# Minibinder mutations against a Clostridium ArpU-family phage transcriptional regulator

Target sequence: MEYVNEAREYLTIYSDLEISKKNLEEQIDTIKAELKLLKNEQQVFNNDFTFNKAFKLKKLENNLKSTKKAIIEISGALNKLSEYEKNILVFYYINGLRNKVLYKELKCSERKFYEDKAYVIRKFAIELFHIMAIA

Starting binder sequence: SEEKEKQLENLRKLLQEVYEYLKEEDEEYLEEQRKKYGKPGSEKSKEYLENLEKQIEESLKNIKKKMEKILEEVKEQ

Predicted complex (target, then binder):
């Protein structure tokens, strides 16, 4: 069940991925603005300082692309679940709801929650990793 | 060393992305200047635009040399 544990980890870090995306977007915007100022001052002369900033920009853009891909894959797998199934994972792993608050929001008993969660996390993991369960 | 070859290939791709970015920015600047100073029949404007184009070409050539040096330094590590 190692793929199920990995799927739980992706859900656990999902909010961190969204924060990282925002931070990367802000850093990219800042560097782009800095490069435009340098271009206005030394437009034809690509010096070492300009080159180093452009290099950092392209590294950040590649990191952003990877972060966006992860977000799309997690949200895509969640969206293949029913609304109830999706709410189980989102409320528990992403929103951090627990106990009576969680069961009330889902309109289910504690026993039904844990039974359904065990089923839904496996279904989510299959969708996330594109596992062919047809063997 | 398969890890070294993969590292060099990733670096080469990243450096090429940087080069294309700088080239595109320079070409956009040149196009903007052509719109400002591109009146037919002006010898000073024509000379200015030709000199600007040569400066951009030399700058991009120097960037290519810098990138080749970076790749060689990593290869020798």
């Amino acid at each position: 069940m190692e793929y199920v544990n990995e799927a739980r980890e992706y859900l656990t870090i999902y909010s961190d991925l969204e924060i990282s995306k925002k931070n990367l977007e802000e850093q990219i915007d800042t560097i782009k603005a800095e490069l435009k100022l340098l271009k206005n001052e030394q437009q034809v002369f690509n010096n070492d300082f300009t080159f180093n900033k452009a290099f950092k920009l392209k590294k950040l853009e590649n990191n952003l692309k990877s972060t966006k891909k992860a977000i799309i894959e997690i949200s895509g797998a969640l969206n293949k679940l029913s609304e109830y199934e999706k709410n189980i994972l989102v409320f528990y792993y992403i929103n951090g709801l627990r106990n009576k608050v969680l069961y009330k929001e889902l309109k289910c008993s504690e026993r039904k929650f844990y039974e359904d969660k065990a089923y839904v996390i496996r279904k989510f993991a299959i969708e996330l990793f594109h596992i062919m369960a047809i063997a | 060393s398969e890890e070294k070859e993969k590292q060099l290939e990733n670096l080469r791709k990243l450096l090429q992305e940087v080069y294309e970015y700088l080239k595109e920015e320079d070409e956009e600047y040149l196009e903007e200047q052509r719109k400002k100073y591109g009146k037919p029949g002006s010898e000073k404007s024509k000379e200015y635009l030709e000199n600007l184009e040569k400066q951009i070409e030399e700058s991009l050539k120097n960037i290519k040399k810098k990138m080749e040096k970076i790749l060689e330094e990593v290869k020798e590590q």

The site was a largely helical stretch of the target, with exposed Phe51, Ala54 and Phe55 flanked by Asp48, Lys58 and Lys59. The 77-residue binder laid two helices against it. The first ran from the target's Phe55 toward its Leu35 and Lys39, while the second covered its Val44, Asn46, Asp48 and Phe51. All structures and binding changes here were computed, and none was measured in the lab.

Every mutation was in the binder. Each mutant was made from the baseline, meaning the best design up to that point.

Mutant 1. Tyr19 went to Phe, Glu28 to Asp and Ile56 to Val. Glu28 had grazed target Lys39, and the other two had no steady target contact. The computed result was far weaker binding, with no reliable docked arrangement. The contacts did not explain it, although these small losses of side-chain length or polarity may have disturbed the binder's own packing.

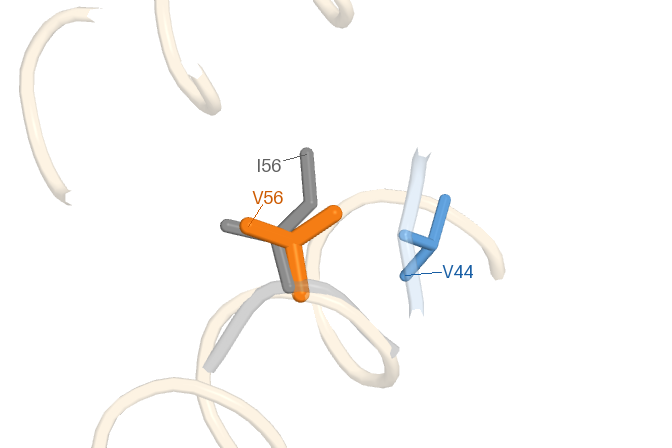
Binder Ile56 to Val near target Val44, with the old side chain gray, the new one orange and target residues blue, as in every close-up. Each close-up shows one of several predicted models, with close polar atoms joined by dashes; the text goes by what most predictions agree on, which may be fewer bonds.

Mutant 2. Lys23, which had no steady target contact, went to Glu, and Gln55, which lay against target Val44, went to Lys. Built from the starting design, this mutant was predicted to be much the weaker binder and could not be placed with confidence. Both mutations altered charge, and their effects could not be separated.

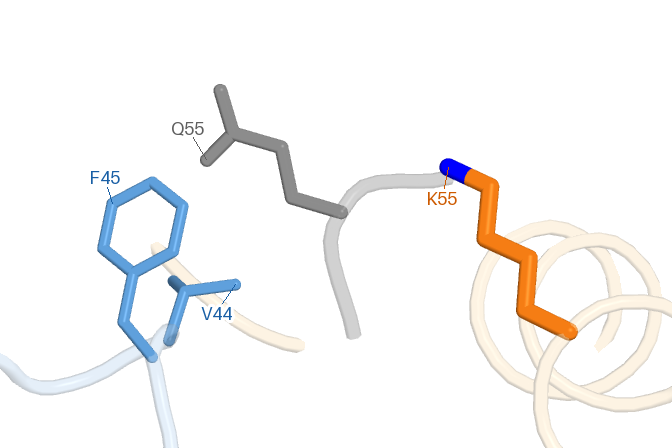
Binder Gln55 to Lys, with target Val44 and Phe45.

Mutant 3. Leu11 went to Phe and Leu22 to Val, where the leucines had touched target Phe55 and Ala54 respectively. According to the prediction, this made the binder far worse at holding the target. Phe11 still met Phe55, but Val22 only brushed target Asn47, Thr50 and Phe51, and binder Glu17 lost target Lys58 and Asn62. A shorter side chain at 22 or a bulkier one at 11 may have shifted the first helix.

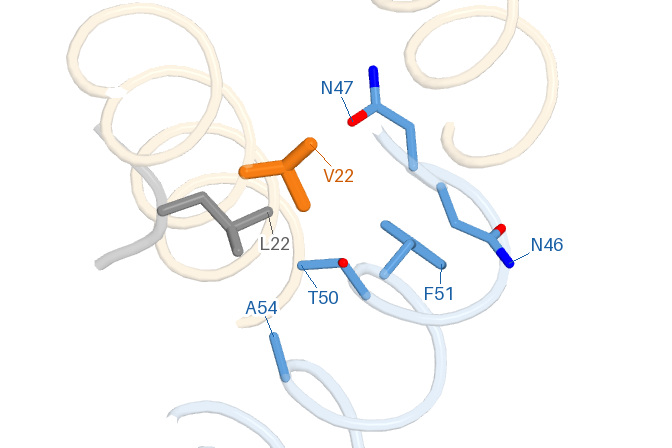
Binder Leu22 to Val, with target Asn47, Thr50, Phe51 and Ala54.

Mutant 4. Glu17 went to Tyr and Lys66 to Val. Glu17 had rested on target Lys58 and hydrogen-bonded to target Asn62, while Lys66 had formed a salt bridge with target Asp48 and lain against Phe51. With these mutations, predicted affinity fell steeply, and no dependable complex emerged. Each removed a charge facing an opposite one on the target, so either could have contributed.

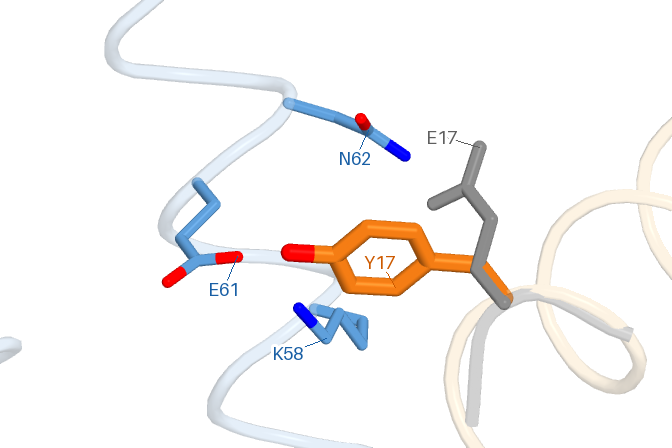
Binder Glu17 to Tyr, with target Lys58, Glu61 and Asn62.

Mutant 5. Val18 went to Met, Tyr21 to Phe and Ile63 to Glu. On the target, Val18 had nestled among Phe51, Ala54, Phe55 and Lys58; Tyr21 had spanned Leu35, Ala54, Leu57 and Lys58; and Ile63 had touched Asn46 and Phe51. Computed binding was far weaker, and the binder's placement was uncertain. Crowding at 18 or a charge beside Phe51 were plausible causes, though loss of the tyrosine hydroxyl could not be excluded.

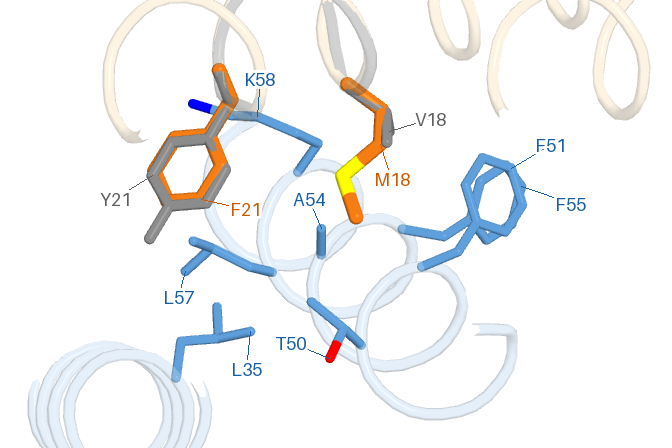
Binder Val18 to Met and Tyr21 to Phe, with target Leu35, Phe51, Ala54, Phe55, Leu57 and Lys58.

Mutant 6. Leu22, against target Ala54, went to Ala, and Leu60, just reaching target Asn46, went to Ile. Beside the baseline, this was by far the weaker binder in the prediction, with no trustworthy docking. Shortening residue 22 may again have left a gap, while isoleucine's branch near the backbone may have fitted poorly at 60.

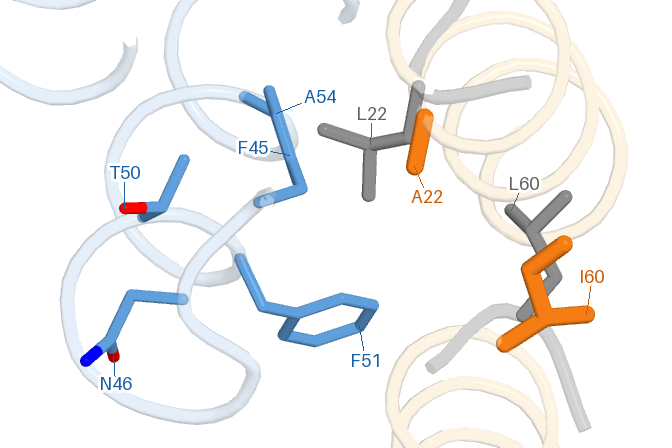
Binder Leu22 to Ala and Leu60 to Ile, with target Asn46, Thr50, Phe51 and Ala54.

Mutant 7. Lys46, which had no steady target contact, went to Glu, and Gln55, beside target Val44, went to Lys. The prediction had the binder holding the target better, and both mutations were carried into a new baseline. Lys55 hydrogen-bonded to the backbone of target Gln43 and lay along Phe45, while Glu46 stayed clear of the target. Binder Leu15 also gained target Phe51, and the salt bridge to target Lys39 passed from Glu25 to Asp26. Lysine's long chain and charged tip seemed to suit this edge, but Glu46 could have helped indirectly. Because mutant 2 also carried Lys55, suspicion there shifted to Lys23 to Glu.

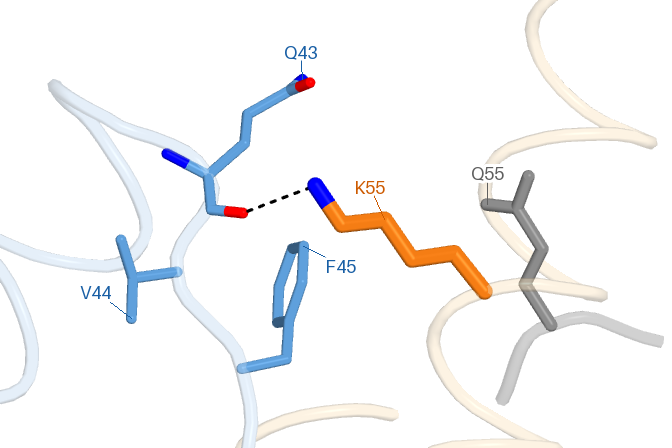
Binder Gln55 to Lys, with target Gln43, Val44 and Phe45.

Mutant 8. Tyr29 went to Val and Met67 to Ile. Tyr29 had covered target Lys39, Asn40 and Phe45 and hydrogen-bonded to Gln43, while Met67 had touched target Phe51. Predicted affinity was roughly preserved, and the baseline stood. Val29 touched target Lys39 and Gln43, and Ile67 kept Phe51. Binder Tyr21 and Leu22 picked up target Phe45, perhaps compensating for the missing ring.

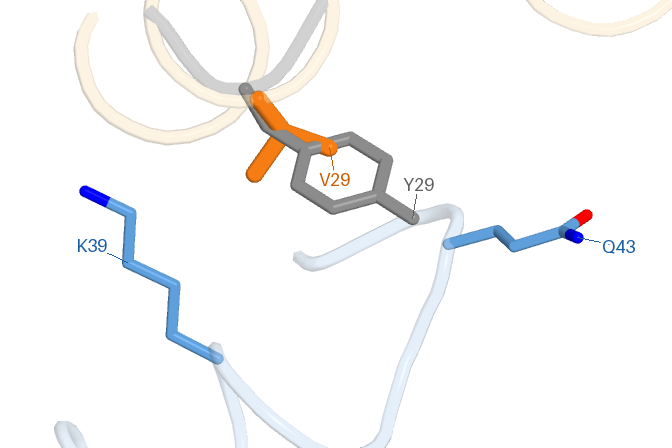
Binder Tyr29 to Val, with target Lys39 and Gln43.

Mutant 9. Glu25, which had a backbone hydrogen bond with target Lys39, went to Tyr, and Gln33, which skimmed target Gln43, went to Lys. Computed binding was essentially unaltered, so neither was kept. Tyr25 touched target Leu35, Lys39, Val44 and Thr50 and hydrogen-bonded to the backbones of the first two, while Lys33 only grazed target Gln42. Binder Asp26 lost its bonds to target Lys39 and Asn46, which may have offset the ring's gains.

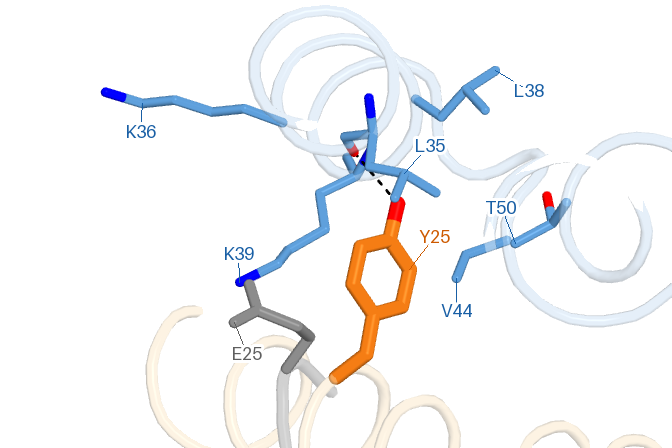
Binder Glu25 to Tyr, with target Leu35, Lys39, Val44 and Thr50.

Mutant 10. Glu28 went to Asp, Tyr29 to Val and Asn62 to Ile. Only Tyr29 had steady contacts, with target Lys39, Asn40, Gln43 and Phe45. This mutant was modelled as much the weaker binder and found no convincing position. Val29 had been tolerated in mutant 8, which pointed toward the other mutations or the combination. Asp28, shared with mutant 1, is less favorable in a helix than glutamate.

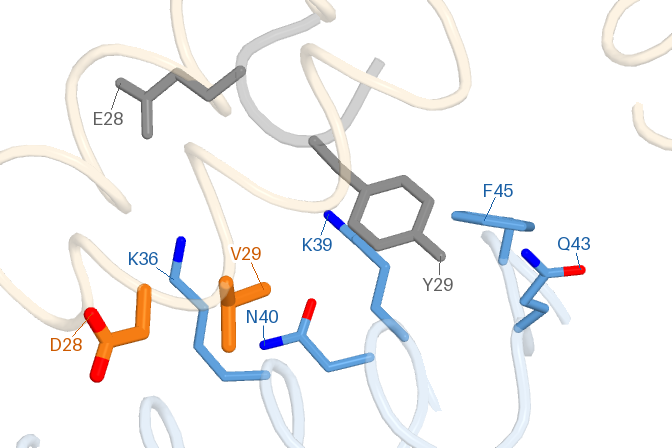
Binder Tyr29 to Val and Glu28 to Asp, with target Lys39, Asn40, Gln43 and Phe45.

Mutant 11. Tyr29, spanning target Lys39, Asn40, Gln43 and Phe45, went to Val, and Leu60, now against target Asn46, went to Ile. According to the prediction, the binder became far worse at holding the target, and its docking was unresolved. Ile60 was the likelier cause given mutants 6 and 8, although it was never tested alone.

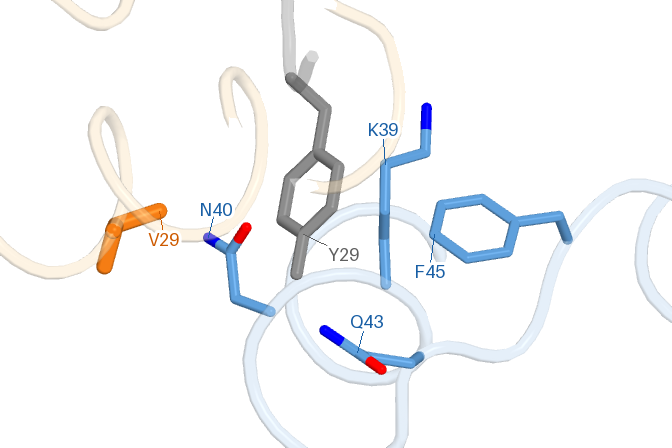
Binder Tyr29 to Val, with target Lys39, Asn40, Gln43 and Phe45.

Mutant 12. Lys66 went to Arg and Ile70 to Thr. Both had lain against target Phe51, and Lys66 had also paired with target Asp48. Predicted affinity slipped. Arg66 kept both partners, but Thr70 hardly reached Phe51, and binder Leu15 lost that ring too. Reduced nonpolar cover over Phe51 seemed a better explanation than the exchange of one positive residue for another.

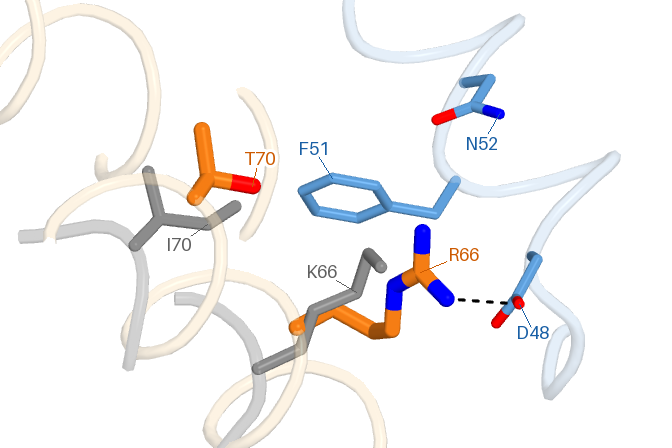
Binder Lys66 to Arg and Ile70 to Thr, with target Asp48 and Phe51.

Mutant 13. Asp26 went to Phe and Lys66 to Val. Asp26 had formed a salt bridge with target Lys39 and a hydrogen bond with Asn46, while Lys66 had engaged target Asp48 and Phe51. The computation gave weaker binding. Phe26 settled on target Val44 and Thr50, and Val66 kept only Phe51. The new ring apparently did not make up for the lost polar bonds, which included those from binder Tyr29 and Tyr48 to target Gln43.

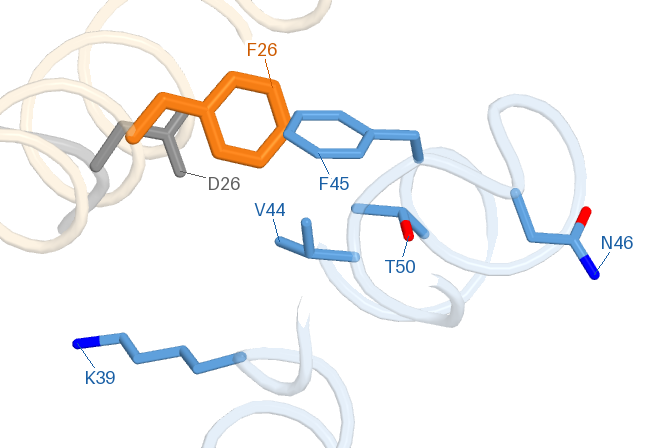
Binder Asp26 to Phe, with target Lys39, Val44, Asn46 and Thr50.

Mutant 14. Leu15, on target Phe51 and Phe55, and Leu52, on target Phe45, both went to Trp. Against the baseline, this was predicted to be a far weaker binder. Trp15 had no steady target contact, and Trp52 met target Gln43 and Val44 in place of Phe45. The large rings probably could not fit where the leucines had.

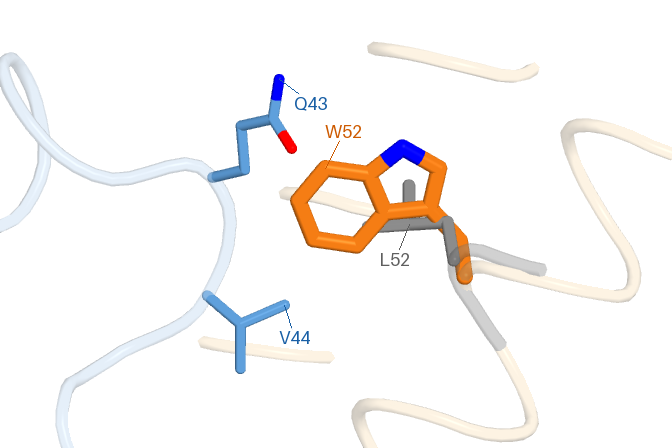
Binder Leu52 to Trp, with target Gln43 and Val44.

Mutant 15. Glu25, with its backbone hydrogen bond to target Lys39, went to Lys, and Lys66, against target Asp48 and Phe51, went to Ile. The binder's modelled hold on the target became far worse. Lys25 scarcely touched Lys39, Ile66 met both former partners without a salt bridge, and binder Tyr29 lost target Asn40, Gln43 and Phe45. Repulsion near Lys39 and an unpaired Asp48 may both have mattered.

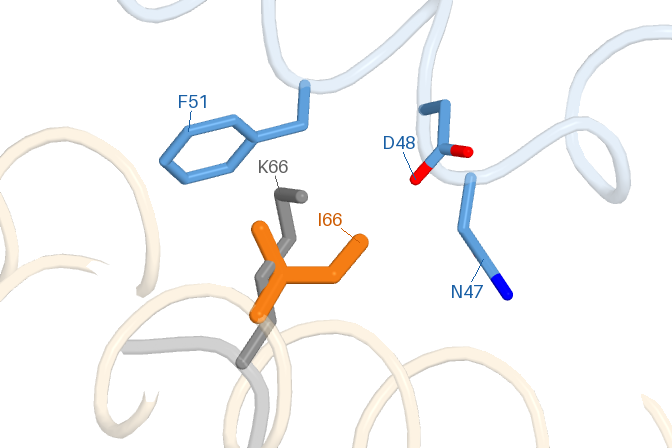
Binder Lys66 to Ile, with target Asn47, Asp48 and Phe51.

Mutant 16. Glu25 went to Tyr, Asp26 to Leu and Gln33 to Lys. Glu25 and Asp26 had both bonded to target Lys39, Asp26 had also bonded to target Asn46, and Gln33 had brushed target Gln43. Predicted affinity climbed, and all three entered the baseline. Tyr25 lay against target Leu35 and hydrogen-bonded to its backbone, Leu26 met target Phe45, and Lys33 had no steady contact. Binder Leu22 gained target Thr50 and Phe51, while Tyr29 shifted toward target Glu41. Only Leu26 distinguished this from mutant 9, so it made the difference in this background, probably by giving Phe45 a nonpolar partner.

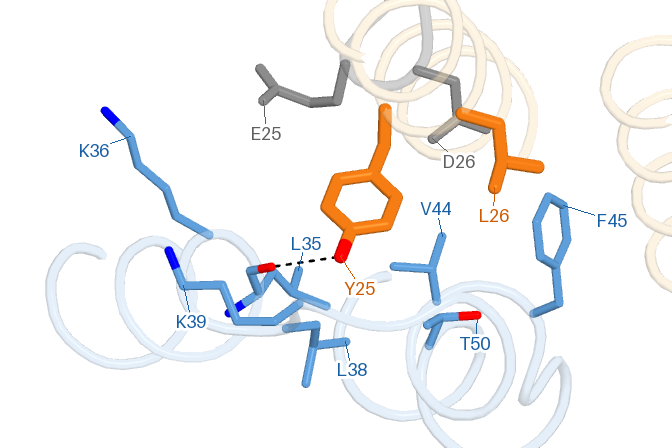
Binder Glu25 to Tyr and Asp26 to Leu, with target Leu35, Lys39, Val44 and Phe45.

Mutant 17. Leu14 went to Ala, Leu22 to Ile and Ile70 to Asp. On the target, Leu14 had covered Phe55, Lys58 and Lys59; Leu22 had touched Thr50, Phe51 and Ala54; and Ile70 had rested on Phe51. Computed binding was weaker. Ile22 kept all its partners, but Ala14 and Asp70 made no steady contact, and binder Leu11 lost target Phe55. Uncovering the two target rings was the likely cost.

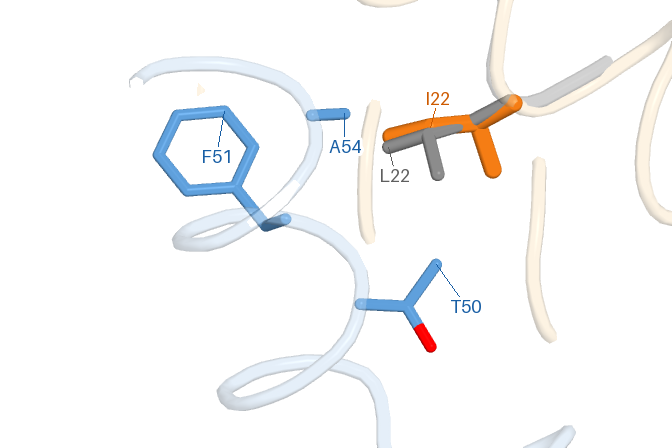
Binder Leu22 to Ile, with target Thr50, Phe51 and Ala54.

The best design was mutant 16, carrying Glu25 to Tyr, Asp26 to Leu, Gln33 to Lys, Lys46 to Glu and Gln55 to Lys. It was predicted to bind better than the starting design, through a confidently modelled interface.

Final binder sequence: SEEKEKQLENLRKLLQEVYEYLKEYLEEYLEEKRKKYGKPGSEKSEEYLENLEKKIEESLKNIKKKMEKILEEVKEQ

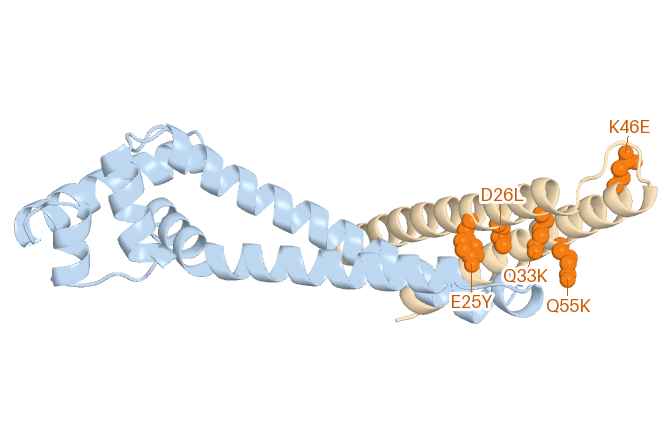
The whole final complex, with the target pale blue, the binder pale orange and side chains differing from the start as orange spheres.

The predictions favored close nonpolar cover of three target phenylalanines. Phe55 was met by binder Leu11, Leu14, Leu15 and Val18, and Phe51 by Leu15, Val18, Leu22, Met67 and Ile70. Phe45 was enclosed by binder Leu26, Tyr29, Leu52, Ile56 and the chain of Lys55. Leucine at 26, tested alongside Tyr25 and Lys33, was the best-supported single gain. Binder Tyr21 and Tyr25 extended the cover to target Leu35.

Around that core, the favored design had matching polar groups. Binder Lys66 paired with target Asp48, Lys55 and Tyr48 bonded to target Glu41, Ser59 bonded to target Asn47, and Glu17 lay beside target Lys58. A salt bridge to target Lys39 appeared dispensable.

The predictions disfavored mutants with smaller or polar residues at binder positions 14 and 70, shorter ones at 22, tryptophans at 15 and 52, or no positive charge at 66. Those carrying Glu23, Lys25, Asp28 or Ile60 also fared poorly. Each of these mutations came with others, so they remained cautions and not established individual effects.